Designing a minibinder against coagulation factor V

The target was a plastocyanin-like domain of human coagulation factor V, a blood clotting protein. Its site combined largely hydrophobic strands with neighbouring helices and loops that carried polar and charged groups.

Target sequence: NRRNYYIAAEEISWDYSEFVQRETDIEDSDDIPEDTTYKKVVFRKYLDSTFTKRDPRGEYEEHLGILGPIIRAEVDDVIQVRFKNLASRPYSLHAHGLSYEKSSEGKTYEDDSPEWFKEDNAVQPNSSYTYVWHATERSGPESPGSACRAWAYYSAVNPEKDIHSGLIGPLLIC

Starting binder, 63 residues: QLIVRVERINDDRLRITINGDTYIIVADRETPHAFLDDDGNIYIITVRKDSDGGYDVRVWVAR

The predicted pose of the binder on its target:
């Protein structure tokens, strides 16, 4: 089956400065740094490819934190994500746990040649790119005891920095 | 309400306890870890080792 998602990267406006970044409640830890005042960029879900109407239910704007919308599929599904970068720096989508062709990798490796710097690896501001991911048997539940398996998707242009900014969301394959 | 405990097991592994459920992760700052509990909550965990040798652990939850 085919699943279609319309996801944008958006900078959080200053009016959202009171939006709570969920920090872990860490007990008995030695020196856990406070969450930074780092500016946030988040994934938001839209209803269609025009990117004009957000889908607030798909983004789970709960008081537990800022997390991109849940992408849901079943084993053997093809997931098509149209990504639009509405932010001011290049970003991408990379899905750990799914299968895809090189053009939907969304991540550059050290041994990639320069001609492999396709739009999927760094979607420029105000540009769009469509990723095609396949949910395989390995993407789904590991054992008879589970109905689904969770993974994450995130921006992999600069993964450590991008994830810390808030560009991360959940994948659920059932 | 989310109550999280972090324990170092060895040089590169952490035990993360979230509301009584325990998860073992490799402290790899390039790959986030995702788990699904019996209630249908999805937890996303990232770990970053800071310059002082401690850990910056972040947990997101979705349902």
């Amino acid at each position: 089956n085919r699943r279609n998602y319309y996801i944008a990267a958006e900078e959080i406006s200053w009016d959202y400065s009171e939006f709570v970044q969920r920090e872990t409640d860490i007990e008995d830890s030695d020196d856990i740094p406070e969450d930074t005042t780092y500016k946030k960029v988040v994934f938001r879900k839209y209803l269609d490819s025009t990117f004009t109407k957000r889908d607030p239910r798909g983004e789970y704007e709960e008081h537990l934190g800022i997390l991109g919308p849940i992408i849901r599929a079943e084993v053997d599904d093809v997931i098509q994500v149209r990504f639009k970068n509405l932010a001011s720096r290049p970003y991408s989508l990379h899905a750990h746990g799914l299968s895809y062709e090189k053009s939907s990798e969304g991540k550059t490796y050290e041994d990639d040649s320069p001609e492999w710097f396709k739009e999927d690896n760094a979607v420029q501001p105000n540009s769009s790119y469509t990723y095609v991911w396949h949910a395989t048997e390995r993407s789904g539940p590991e054992s008879p005891g589970s109905a689904c398996r969770a993974w994450a998707y995130y921006s992999a242009v600069n993964p450590e920095k991008d994830i810390h900014s808030g560009l991360i969301g959940p994948l659920l394959i059932c | 309400q989310l109550i999280v405990r972090v324990e170092r097991i060895n040089d590169d592994r952490l035990r993360i306890t979230i509301n009584g459920d325990t998860y073992i992760i490799v402290a790899d700052r390039e790959t986030p870890h995702a788990f699904l509990d019996d209630d249908g909550n999805i937890y996303i965990i990232t770990v970053r080792k800071d310059s002082d040798g401690g850990y910056d652990v972040r947990v997101w939850v979705a349902r």

All structures and binding effects here were computed, and none has been tested by experiment.

The starting binder met the target with several strands and a loop. In the loop, P32 nestled among target A152, Y154, I163 and I168. From the strands, A34 lay against target A150 and W151, while L36, I42 and I44 covered a patch that included target C148, P170 and L172. Each new design was built on, and compared with, the best so far, called the working design.

The first design carried D56Y, and the modelled interface was essentially unchanged. The aspartate, on the binder's last strand, had no stable partner. Tyrosine hydrogen-bonded to target D25 and touched target E27 and P33, but the binder shifted and I42 left target I70. The new contacts brought no net benefit, so the substitution was dropped.

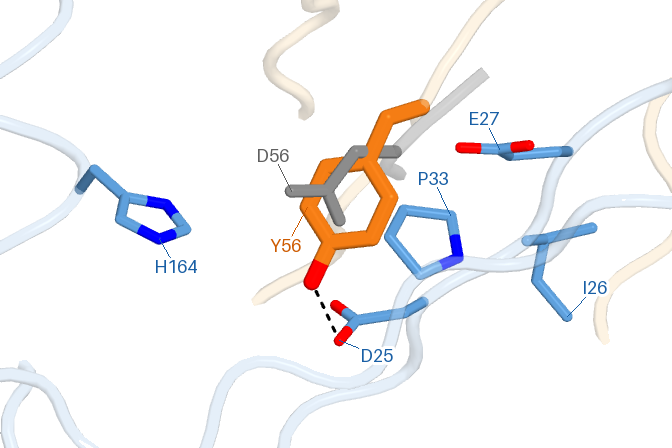
D56Y, with the old side chain in gray, the new one in orange, and target residues including D25, E27 and P33 in blue. These views use one predicted model apiece and draw its polar contacts as dashes; the text goes by what most predictions agree on, which may be fewer bonds.

With R29P, T31E and R48E, the modelled interface improved. In the loop, T31 had merely rested against target H96, whereas glutamate hydrogen-bonded to it and formed a salt bridge with target K107. P29 settled against target E160, which arginine had only grazed. On the fifth strand, E48 gave up the arginine's contact with target E160 but added a hydrogen bond to target H164. Better polar pairing plausibly helped, although the binder also moved and no substitution was tested alone. All three entered the working design.

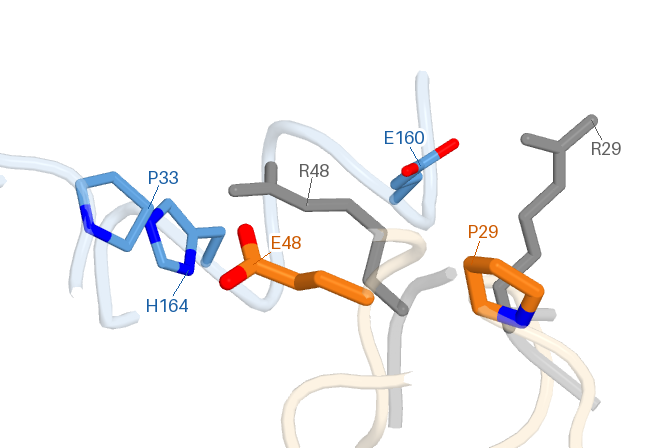
R48E and R29P, with target P33, E160 and H164.

R5V with W60V made little difference to the prediction. Position 5, on the first strand, had no lasting contact either way. On the last strand, valine kept the tryptophan's contact with target L67 and exchanged target I66 and I168 for F19 as the binder shifted. The large ring appeared dispensable, but neither substitution was kept.

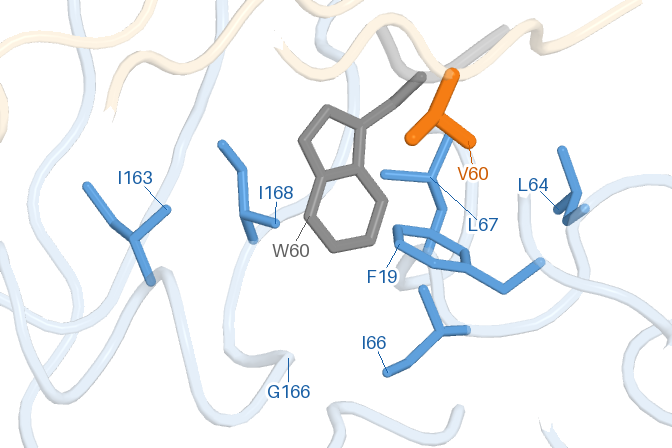
W60V, with target residues including F19, I66, L67 and I168.

The design combining V4F, R5V and A34F was far less likely to bind, by the model, and was discarded. It could not be placed reliably on the target, so its contacts were unknown. Previously V4 had touched target I26, and A34 had fitted against target A150 and W151. A phenyl ring may have been too large for the alanine's space, though the other substitutions could have contributed.

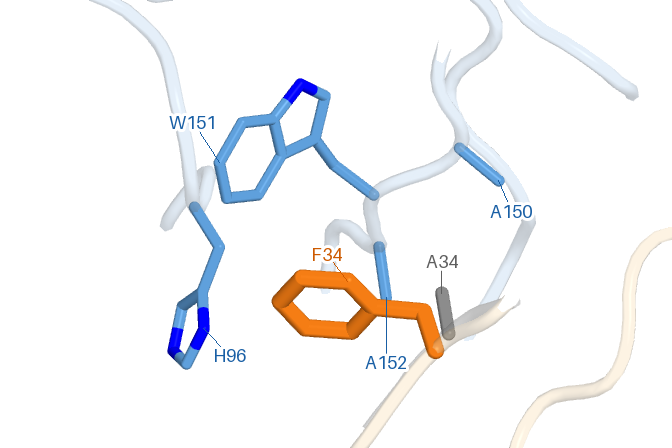
A34F, with target H96, A150, W151 and A152.

Under P32L, L36Y and I44V, the modelled interface deteriorated sharply. L32 and Y36 kept their predecessors' partners, while the shorter V44 lost target G169. The binder shifted, and its loop lost contacts with target P159 and E160 along with the hydrogen bond to target H96. Proline restricts the backbone, so removing it may have unsettled the loop. The set was rejected.

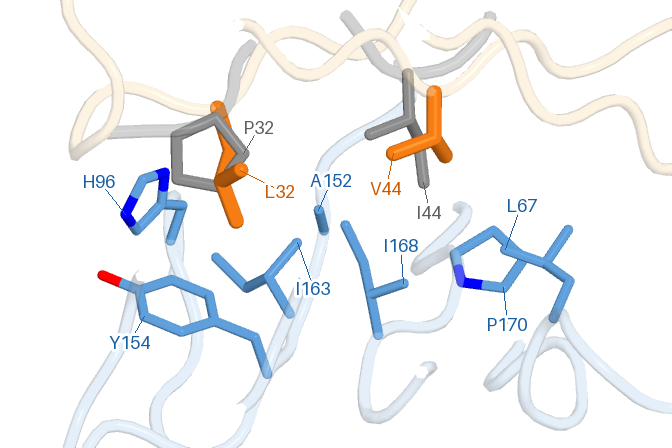
P32L and I44V, with target residues including H96, Y154, I168 and P170.

E30S together with R58F made binding more likely, by the model. Serine preserved the loop's contact with target P159 while removing a negative charge near target E160. On the last strand, R58 had formed a salt bridge with target E23, whereas phenylalanine lay against target H164 in a shifted pose. Reduced repulsion or aromatic packing could have accounted for the gain, and both substitutions were carried forward.

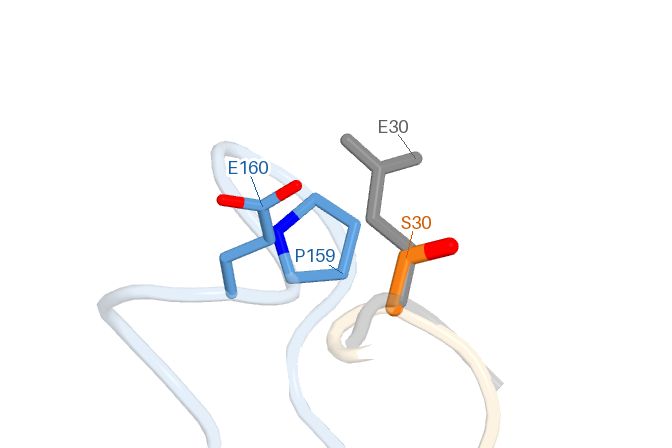
E30S, with target P159 and E160.

Next came S30I, L36T and V61T, and the modelled interface deteriorated greatly. L36 had sat against target C148 and L172, which the smaller, polar threonine only brushed. Position 61 remained marginal. I30 added a backbone hydrogen bond to target Y154, but E31 lost its bond to target H96. Poorer hydrophobic coverage and a disturbed loop were both possible causes, and the working design stood.

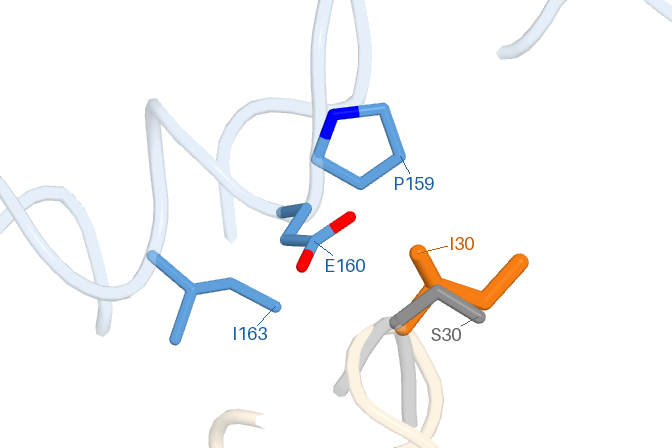
S30I, with target P159, E160 and I163.

V6Y and P32W left the binder much less likely to bind in the model and were not kept. Position 6 had no settled partner before or after. Tryptophan retained most of the proline's neighbours, trading target I163 for W151, but S30 left target P159 and E31 again lost its hydrogen bond to target H96. The bulky ring may have displaced the surrounding loop.

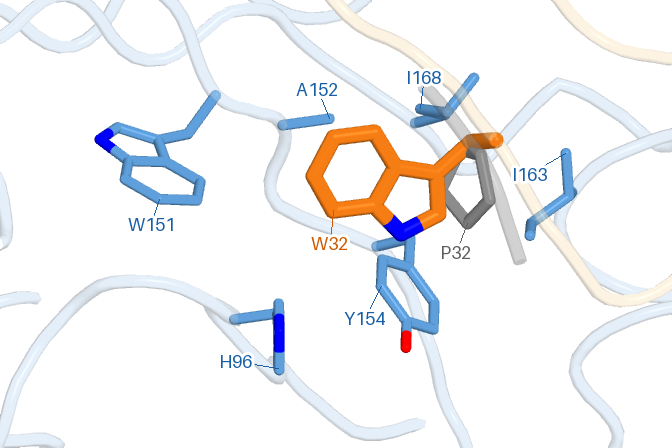
P32W, with target residues including H96, W151, Y154 and I163.

The modelled interface held level with S30V, D52S and F58Y, which were set aside. Valine still met target P159 and added a backbone hydrogen bond to target Y154, although P32 slipped from target H96 and A152. Tyrosine touched target H164 as phenylalanine had, and loop position 52 stayed out of contact. Gains and losses may have cancelled.

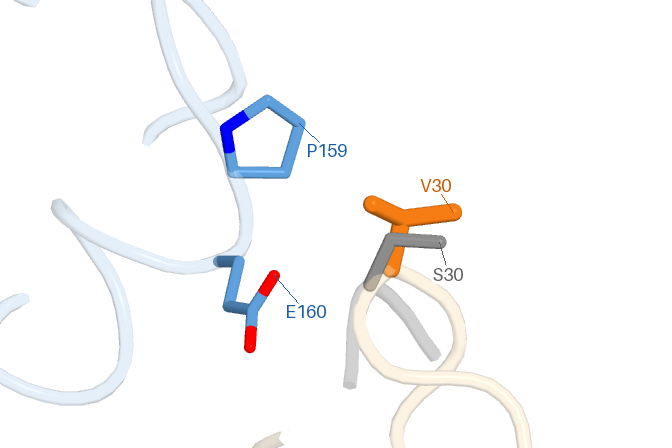
S30V, with target P159 and E160.

D56Q and V57E gave a design about as likely to bind as the working design, by the model. Neither of these last-strand positions engaged the target steadily before or after, which probably explained why altering their charges mattered little. Neither substitution was retained.

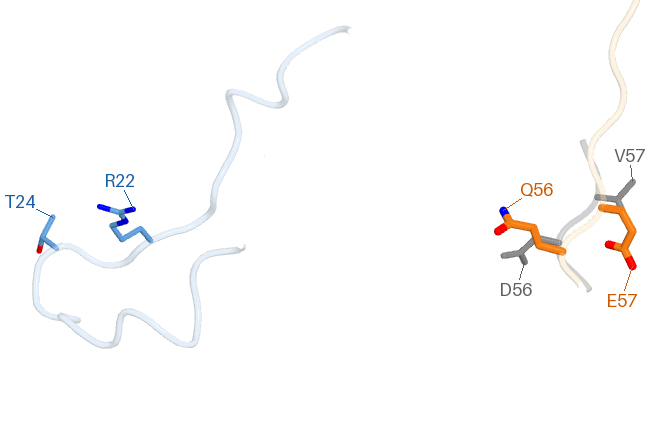
D56Q and V57E, with target R22 and T24.

R8W alone left the modelled interface much as it was, and arginine stayed. Small packing gains appeared elsewhere, but neither side chain at this first-strand position found a stable partner. A large hydrophobic group presumably offered little without a surface to cover.

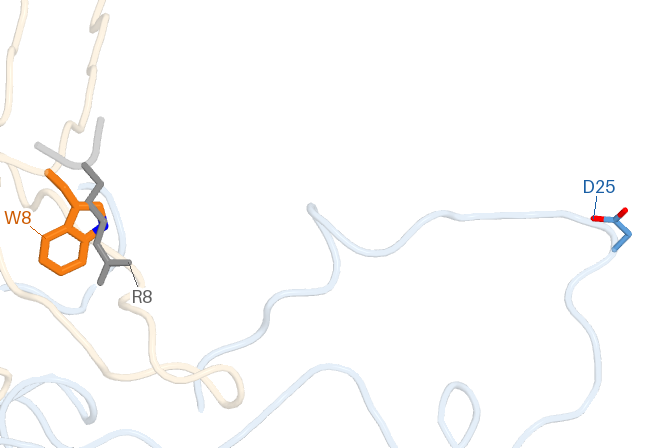
R8W, with target D25.

The single substitution W60Q improved the modelled interface and joined the working design. Tryptophan had contacted target I66 and L67, while glutamine kept only the latter. Nearby, I44 moved from target G169 to L67, and F58 left target H164. The gain belonged to this substitution, but the contacts did not clearly explain it. A slimmer side chain may have let the strands settle differently, although valine had brought no gain earlier.

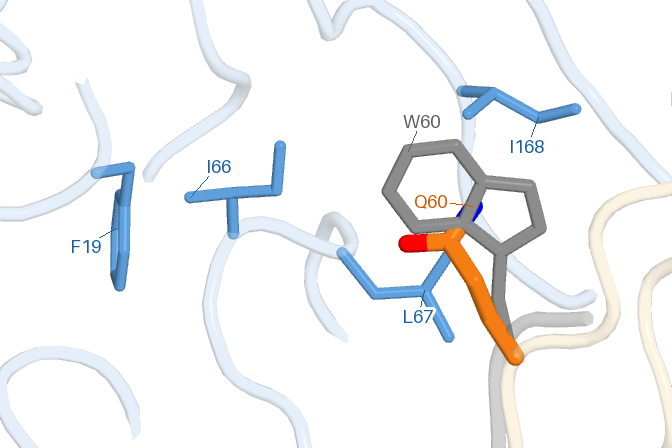
W60Q, with target F19, I66, L67 and I168.

L36W, I44M and R63S produced no appreciable change in predicted binding and were not adopted. Tryptophan kept the leucine's partners and added target R149, while methionine kept the isoleucine's and added target A152. The terminal residue remained peripheral, and E48 lost its packing against target H164. The hydrophobic patch seemed to accept larger side chains at these two strand positions.

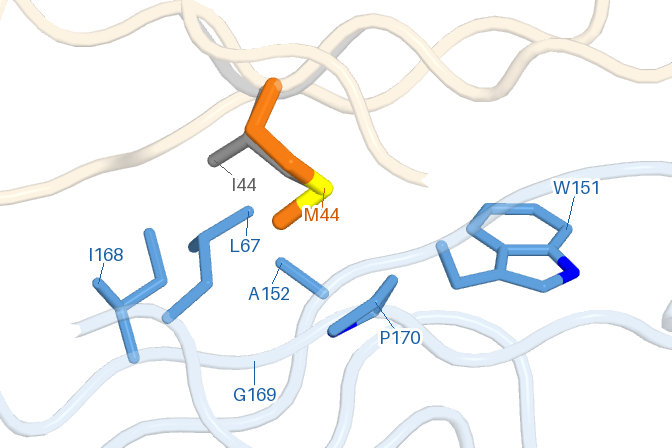
I44M, with target residues including L67, A152, I168 and P170.

When P32L was paired with Q60I, the modelled interface deteriorated severely. Isoleucine touched target L67 just as glutamine had. Leucine, however, lost the proline's contact with target H96, S30 left target P159, and E31 lost its links to both target H96 and K107. This again suggested that proline supported the loop, and the pair was discarded.

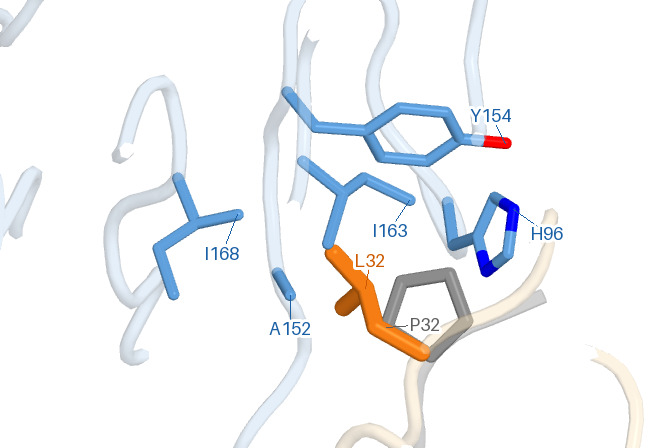
P32L, with target H96, A152, Y154, I163 and I168.

By the model, I42F, V61Q and R63S made binding less likely. On the fifth strand, phenylalanine added target I70 and L171 to the isoleucine's partners, while positions 61 and 63 had little contact to lose. Yet E31 lost its hydrogen bond to target H96, P32 left that histidine, and A62 left target I70. Extra bulk in one place may have cost fit elsewhere, and the working design was retained.

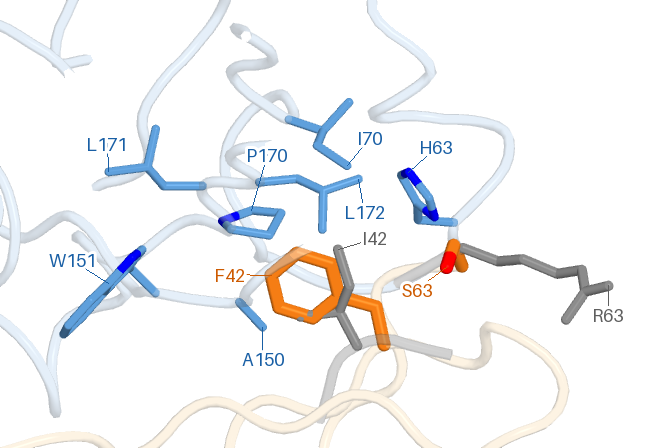
I42F and R63S, with target residues including H63, I70, P170 and L172.

With I24V and Q60F, the modelled interface was comparable to that of the working design, which stayed in place. Position 24, on the third strand, made no regular contact in either form. Phenylalanine kept target L67 and regained target I66, as I44 lost target L67. Position 60 therefore did not seem to require a polar side chain.

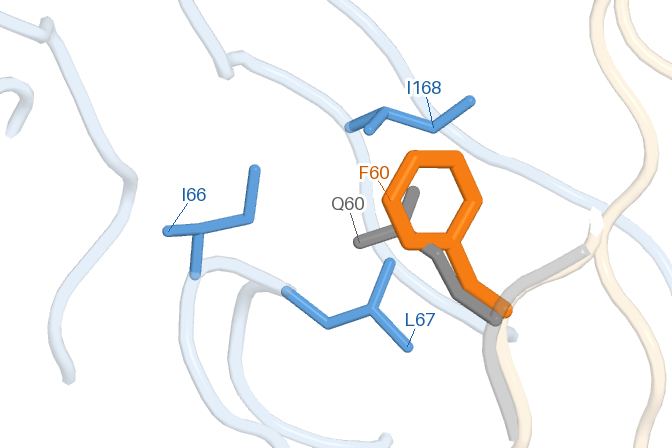
Q60F, with target I66, L67 and I168.

P32I, I44M and Q60M caused the modelled interface to deteriorate and were rejected. Both methionines kept contact with target L67, and target I168 passed from binder position 44 to 60. Isoleucine preserved the proline's hydrophobic partners but lost target H96, and the loop again gave up its links to target H96, K107 and P159. Since I44M had been tolerated in another combination, the loss of proline was the likelier cause.

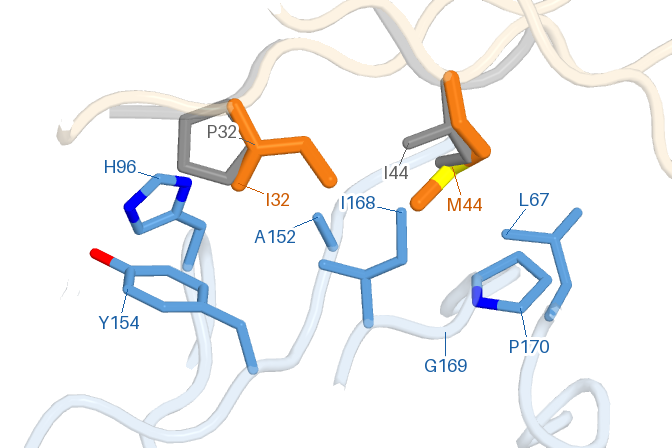
P32I and I44M, with target residues including L67, H96, Y154 and P170.

The best design overall was the one obtained with W60Q, carrying R29P, E30S, T31E, R48E, R58F and W60Q in all. By the model, it was far more likely to bind than the starting binder, and its interface was predicted with confidence.

Final binder: QLIVRVERINDDRLRITINGDTYIIVADPSEPHAFLDDDGNIYIITVEKDSDGGYDVFVQVAR

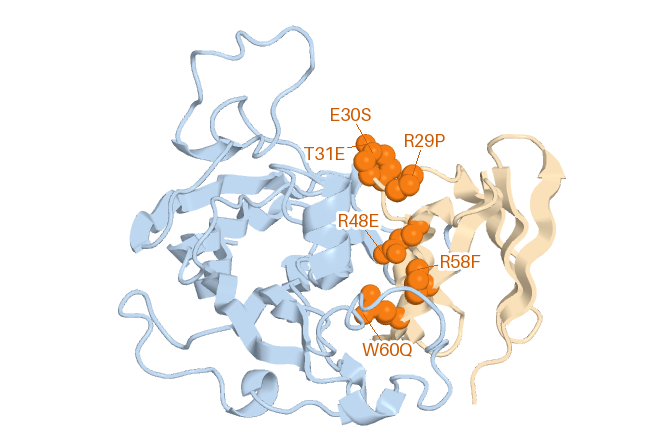
The final complex, with the target in pale blue, the binder in pale orange, and side chains that differ from the start as orange spheres.

Against this target, the predictions favored a hydrophobic strand face bordered by well-placed polar groups. That face had a small A34 against target A150 and W151, with sizeable nonpolar side chains at binder positions 36, 42 and 44 covering target C148, I168, P170 and L172. In the loop, the favored arrangement was proline at 32, an uncharged residue at 30, and glutamate at 31 reaching target H96 and K107. Glutamate at binder position 48 supplied a hydrogen bond to target H164, and at 60 glutamine was preferred to tryptophan beside target L67.

The predictions argued against replacing P32, adding bulk at binder positions 34 or 42, or making 36 small and polar, although each was tested only alongside other substitutions. Changes away from the contact face offered little. The most consistent warning was loss of the hydrogen bond from binder E31 to target H96, which occurred in every design that deteriorated and could still be placed on the target.